Target, a peptidase C39 domain-containing protein from Rhodocyclales: MKRVIQEDSTGCGLACIAMIVGTRYKTIKKQAHELLHDWPSRSRSFYTEAAHLKTLLKAHSIEYGNYRRTDNWPQIKVELAIAAINLRKNGNWHWVVFKQQNNDAYILDPRSKQEKRRDFRRARLHAYLPIRFTEHIDVLTHKKP

Starting design, an 85-residue minibinder: MSPEAFRRLSRRGFAVAAAIARANGVSEEDIRRLRERLERAVANFGEDGVKEFLEMHLLALGVPNAEVDEFERQYMAIRREERAQ

Predicted complex (target, then binder):
């Protein structure tokens, strides 16, 4: 999965969707204009609420679970999630993608200089949305031996 | 749903969230702040946005996952009532 950098200061949620879908930031931003209720906000520009992320995922036939509370990254058992980190007193937080496979786990952060972050102690998790993959297309395009 | 039914759903949904928050040790000050945040944010929500907003903020306030699931059950019952009118 390739990290997508947010192109707006409030666009971390859009970038997370772009990573999961495998498309460009601007493509998701255009869809958000078309699909989201009273969006963008006058005061928050391109910020996406938890419900907005579900709407955008559903538009791409991506299945997801319920938002879950945890402050413990190892408790995330799914290979792919959208995580809420760095909760502020004003109730705002930052959206990132969490990915794990085999013995590797990392954060794809739309705002970070690093493509993959592994400094989990600096990313204060409080909740996540588990992403359930649709069956891998490779099954449908599998070459016969 | 009508704008009036949506306002009733938002108010009733918040009342359930507040009751669950209190039962889980959330302060009255934090509950008041949550109400104020909902009031400012509701203009950006579609029909189901209130539910997701309240769930995420209950999680952020430390409400356990099982209690947030109970909130969802009660919220969905209220939504069914308001849609039937």
């Amino acid at each position: 999965m390739k990290r997508v950098i947010q192109e707006d200061s409030t666009g971390c949620g859009l970038a997370c969707i772009a990573m999961i879908v495998g498309t460009r930031y601007k493509t998701i931003k255009k869809q958000a204009h078309e699909l989201l209720h009273d969006w963008p906000s006058r005061s928050r520009s391109f910020y996406t609420e938890a419900a907005h992320l579900k709407t955008l995922l559903k538009a791409h036939s991506i299945e997801y679970g319920n938002y879950r509370r945890t402050d413990n990254w190892p408790q995330i058992k799914v290979e792919l999630a959208i995580a809420a980190i760095n909760l502020r007193k004003n109730g705002n937080w930052h959206w990132v993608v969490f990915k794990q496979q085999n013995n590797d786990a990392y954060i794809l952060d739309p705002r970070s200089k690093q493509e993959k972050r592994r400094d989990f102690r600096r990313a204060r998790l409080h909740a996540y949305l588990p992403i359930r993959f649709t069956e891998h297309i490779d099954v449908l395009t599998h070459k016969k031996p | 749903m009508s704008p009036e039914a949506f306002r009733r759903l938002s108010r009733r949904g918040f009342a359930v969230a507040a009751a669950i928050a209190r039962a889980n040790g959330v302060s009255e000050e934090d509950i008041r702040r949550l109400r104020e945040r909902l009031e400012r944010a509701v203009a950006n929500f579609g029909e189901d946005g209130v539910k997701e907003f309240l769930e995420m903020h209950l999680l952020a306030l430390g409400v356990p996952n099982a209690e947030v699931d109970e909130f969802e059950r009660q919220y969905m019952a209220i939504r069914r009532e308001e849609r039937a009118q």

The target's site combined a nonpolar patch (Tyr67, Leu87, Trp93, Ala127) with histidines (His37, His52) and charged residues (Glu49, Lys54, Arg69). The binder laid its third helix across the patch, with the second and fourth helices on either side. All structures and effects on binding were computed, not measured. Each trial was built on and compared with the reference, the best design up to that point.

Trial 1 combined Arg37Gln, Asn65Lys and Glu72Asp, for a predicted gain. Glu72 had only grazed target Asn66, whereas the shorter Asp72 formed a salt bridge with target Arg69. Lys65 gave up Asn65's packing and hydrogen bond at that arginine, and position 37 remained peripheral. The pose shifted, and binder Asn44 gained a hydrogen bond to the backbone of target His37. The new charge pair may have helped, though no mutation was isolated. This design became the reference.

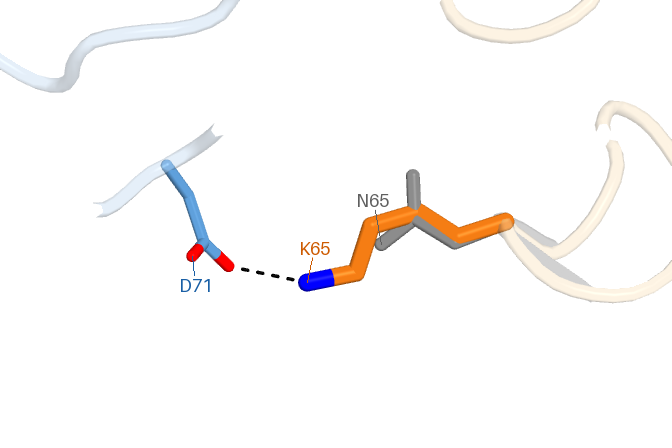
Asn65Lys near target Asp71, with the old binder laid onto the new pose; old side chains are gray, new ones orange and target residues blue. Only one of the repeated predictions is pictured each time, with dashes for its possible hydrogen bonds; the text counts only contacts that most of the models share.

In trial 2, Arg40Gln, Met56Arg and Asp72Glu sent computed binding sharply down. No reliable pose emerged, so any explanation rested on the old contacts. Met56 had nestled against target Tyr67, Leu87, Trp93 and His126, a probably unfavorable place for a charge. Asp72 had paired with target Arg69, while Arg40 had made only glancing contact.

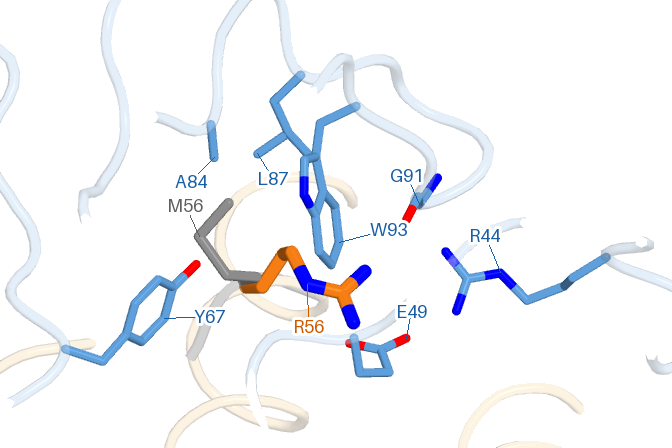
Met56Arg near target Tyr67, Leu87 and Trp93, laid onto the reference pose.

Trial 3, with Glu55Tyr, Lys65Arg and Asp72Ala, gave a predicted loss. Tyr55 still leaned on target Arg69, but neither it nor Ala72 could keep the salt bridges the acids had made there. Arg65 paired with target Asp71, apparently too little compensation.

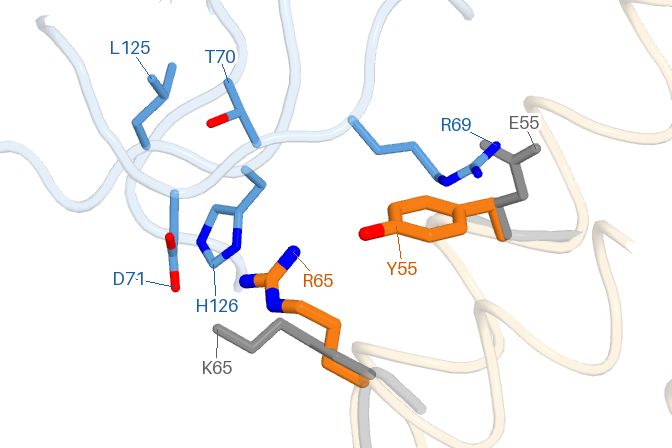
Lys65Arg and Glu55Tyr near target Arg69 and Asp71.

Met56Leu, Leu59Met and Lys65Glu brought a large predicted loss in trial 4. The complex could not be modelled with confidence. Positions 59 and 65 had hardly touched the target, so suspicion fell on position 56, where branched leucine might fit less well than flexible methionine.

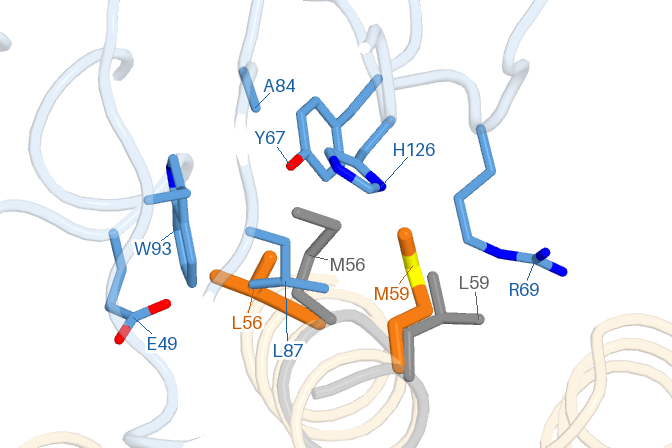
Met56Leu and Leu59Met near target Tyr67, Arg69 and Trp93, laid onto the reference pose.

Trial 5 introduced Phe45Ile, Glu55Val and Val68Trp, and computed binding fell steeply. Phe45 had rested on target Glu49 and Ala51, and Glu55 and Val68 on target Arg69. Removing a ring and a charge, or crowding the arginine with tryptophan, could each explain the lack of a dependable pose.

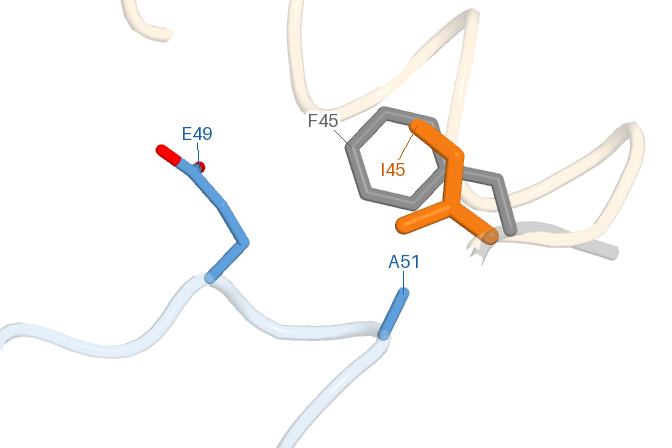
Phe45Ile near target Glu49 and Ala51, laid onto the reference pose.

For Asn44Phe, Phe45Asn and Glu55Tyr, in trial 6, the predicted loss was large. Asn44 had hydrogen-bonded to target His52 and the His37 backbone, which a phenylalanine side chain cannot do. Phe45's ring and Glu55's charge went too, and no convincing pose remained.

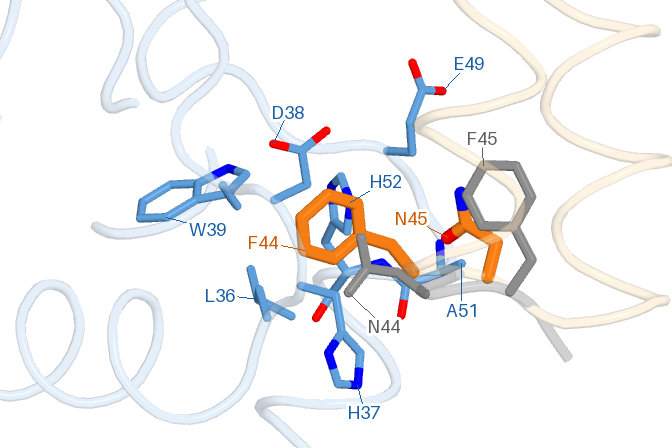
Asn44Phe and Phe45Asn near target His37, Glu49 and His52, laid onto the reference pose.

Computed binding dropped heavily with trial 7's Asn44Tyr, Phe53Tyr and Leu59Ala. The pose was uncertain. Tyrosine may have been too bulky for Asn44's place among target Leu36, His37 and His52. Phe53, which had lain against target Glu49, also gained a hydroxyl, and the lightly engaged Leu59 shrank.

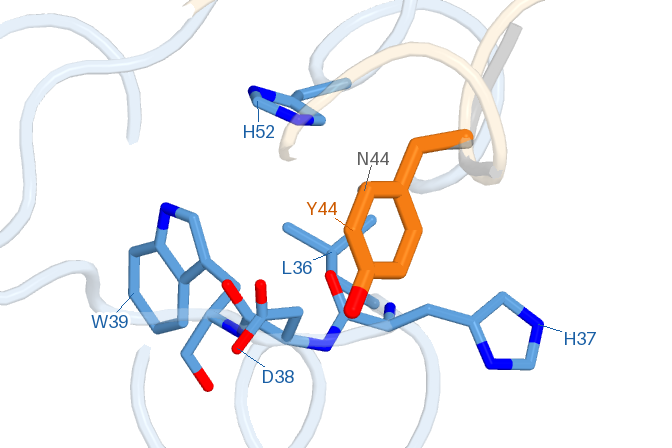
Asn44Tyr near target Leu36, His37 and His52, laid onto the reference pose.

Trial 8 tested Phe53Gln, Leu59Arg and Asp69Asn, at a large predicted loss. No credible complex was found. Binder Asp69 had formed a salt bridge with target Arg69. Neutralizing it while adding an arginine nearby plausibly spoiled that charge match, and Phe53's ring was also gone from target Glu49.

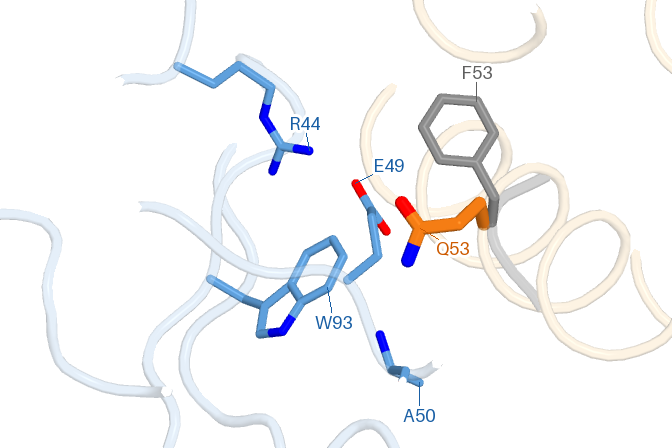
Phe53Gln near target Glu49 and Trp93, laid onto the reference pose.

With Met56Phe, His57Ile and Val68Ile in trial 9, computed binding went far down. The binder had no trustworthy placement. Isoleucine could not replace His57's hydrogen bond to target Glu49, a rigid ring may have suited Met56's niche poorly, and Ile68 added bulk beside target Arg69.

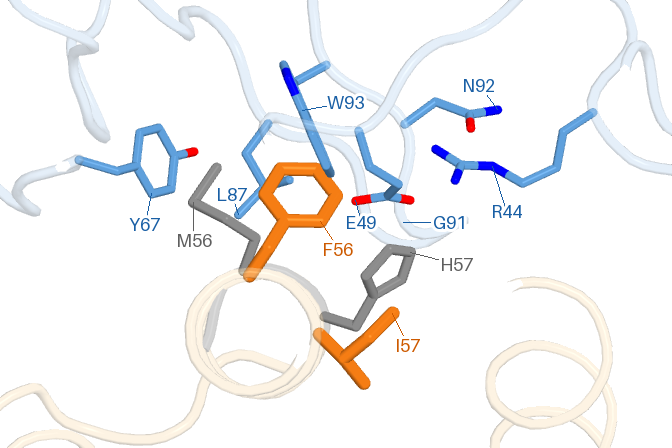
Met56Phe and His57Ile near target Glu49, Tyr67 and Trp93, laid onto the reference pose.

Trial 10 made the single mutation His57Arg, and computed binding went up. His57 had hydrogen-bonded to target Glu49 and packed against target Gly91 and Trp93. Arginine kept the tryptophan contact and formed a salt bridge with the glutamate. That pairing seemingly outweighed the nearby like charge of target Arg44 and binder Met56's lost contact with target Tyr67. This became the reference.

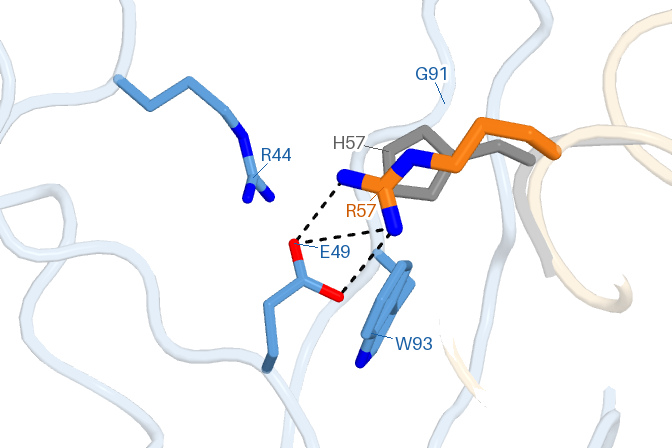
His57Arg near target Arg44, Glu49 and Trp93.

A large predicted loss followed Ala43Ser, Met56Val and Leu59His in trial 11. The pose was unresolved. Valine was probably too short to match Met56's reach, while the other mutations put polar groups where Ala43 had met target His37 and Leu59 had met target Leu87.

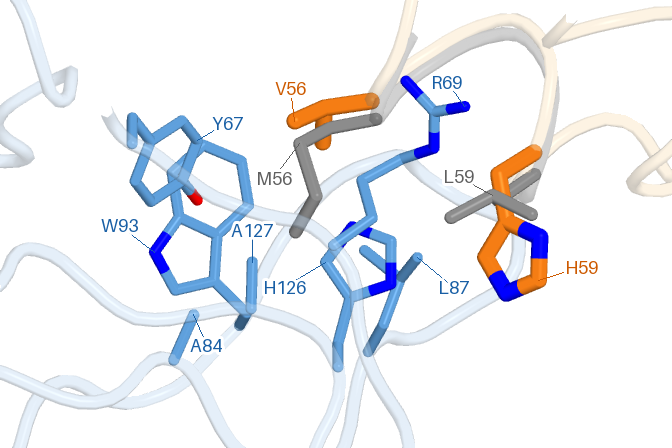
Met56Val and Leu59His near target Tyr67, Leu87 and Trp93.

Ala43Gly, alone in trial 12, left computed binding essentially unchanged. Without the methyl group, packing against target His37 faded to a light touch, suggesting that this contact contributed little. The reference kept alanine.

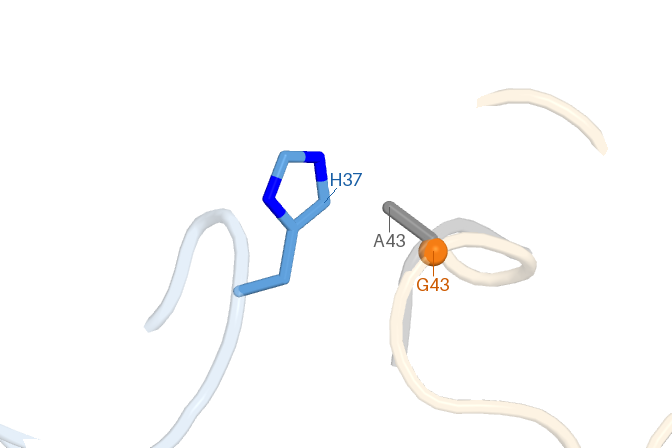
Ala43Gly beside target His37.

Trial 13 joined Asn44Ile, Glu52Tyr and Met56Tyr, and the predicted loss was severe. No firm pose was obtained. The new side chains could not reproduce Asn44's hydrogen bond to the target His37 backbone or Glu52's salt bridge with target Lys54, and Tyr56 may have crowded the nonpolar patch.

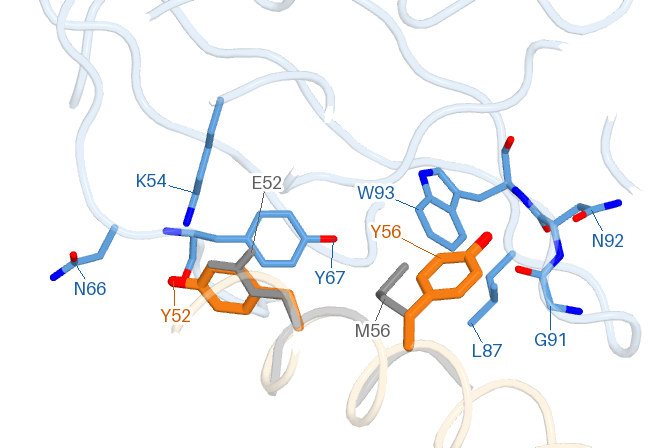
Met56Tyr and Glu52Tyr near target Lys54, Tyr67 and Trp93, laid onto the reference pose.

In trial 14, Phe45Tyr lowered computed binding. Both rings packed against target Glu49 and Ala51, but the neighboring binder Asn44 lost its contact with target His52. The added hydroxyl may have nudged this region, though the contacts did not clearly explain the loss.

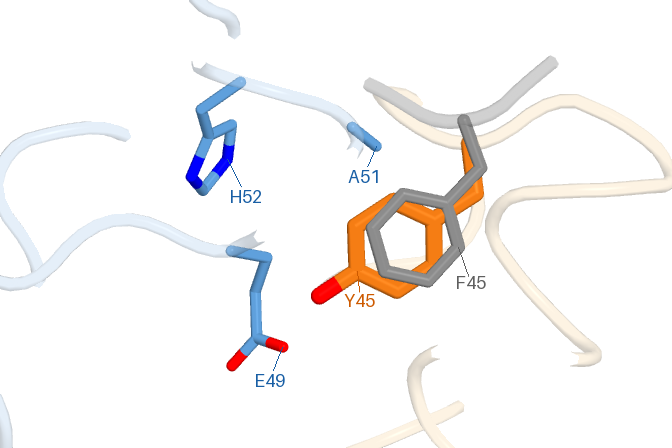
Phe45Tyr near target Glu49, Ala51 and His52.

Glu55Asp, Arg57Asp and Asp69Leu together produced a large predicted loss in trial 15. The model offered no reliable pose. Asp57 would be expected to repel target Glu49, Arg57's former partner. Leu69 could not form a salt bridge with target Arg69, and the shortened Asp55 may have fallen short of it.

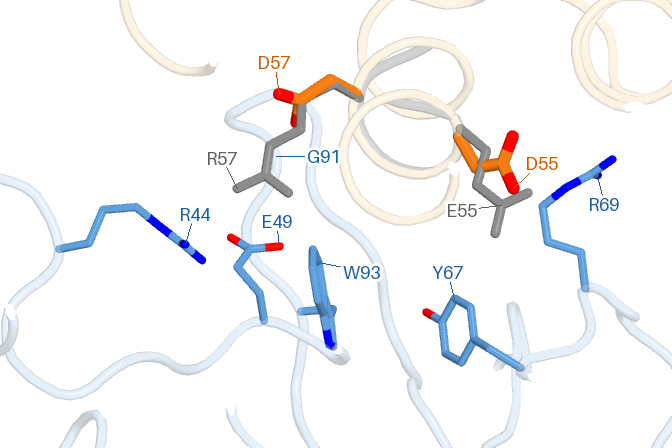
Arg57Asp and Glu55Asp near target Glu49 and Arg69, laid onto the reference pose.

Trial 16 combined Gln37Arg, Lys65Ser and Gln74Arg, yielding a predicted gain. Gln37 had lacked a steady contact, while the restored arginine hydrogen-bonded to the backbone of target Asn90. Lys65, by then paired with target Asp71, gave way to a serine that hydrogen-bonded to target Arg69. Position 74 made no lasting contact with either side chain. Binder Met56 regained target Tyr67, and binder Arg57 no longer sat close to target Arg44. Any of these changes could have helped, and all three mutations were kept.

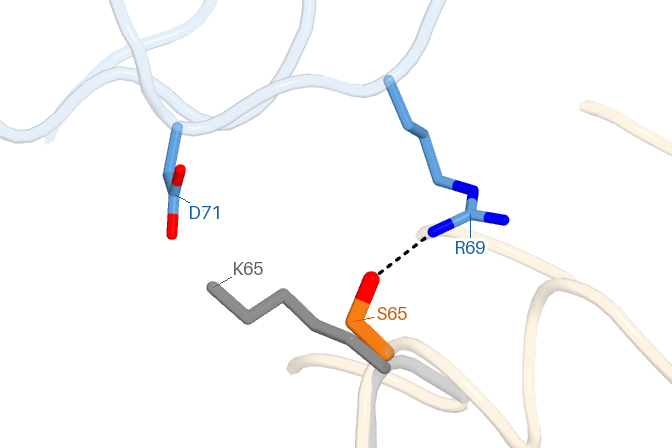
Lys65Ser near target Arg69 and Asp71.

The trial 16 design was the best overall, with a confidently modelled interface and a large predicted gain over the start. Its net mutations were His57Arg, Asn65Ser, Glu72Asp and Gln74Arg.

Final design: MSPEAFRRLSRRGFAVAAAIARANGVSEEDIRRLRERLERAVANFGEDGVKEFLEMRLLALGVPSAEVDEFDRRYMAIRREERAQ

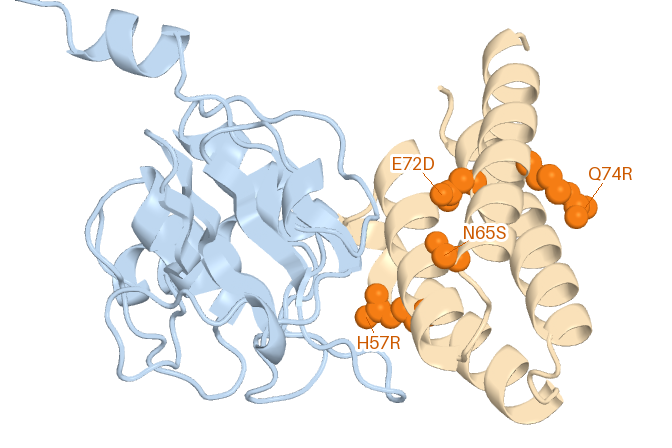
The final complex, with the target pale blue, the binder pale orange and side chains that differ from the start as orange spheres.

The predictions favored a binder with a nonpolar center and well-matched charges around it. Methionine at position 56 lay on target Tyr67, Trp93 and Ala127, and every replacement fared badly, though always alongside other mutations. Arginine at 57, pairing with target Glu49 while covering Trp93, was the only gain traced to a single mutation. Target Arg69 was best served by the binder's acidic Glu55, Asp69 and Asp72, supported by Ser65 and Val68, and target Lys54 by binder Glu52. At the other end, the favored binder residues were a small hydrogen-bonding asparagine at 44 and phenylalanine at 45, with Arg37 reaching the target's backbone. Position 43 tolerated glycine. The predictions argued against tyrosine at 45 and, less directly, against large or nonpolar residues at 44, replacing Met56, an acid at 57, and stripping negative charge from around target Arg69.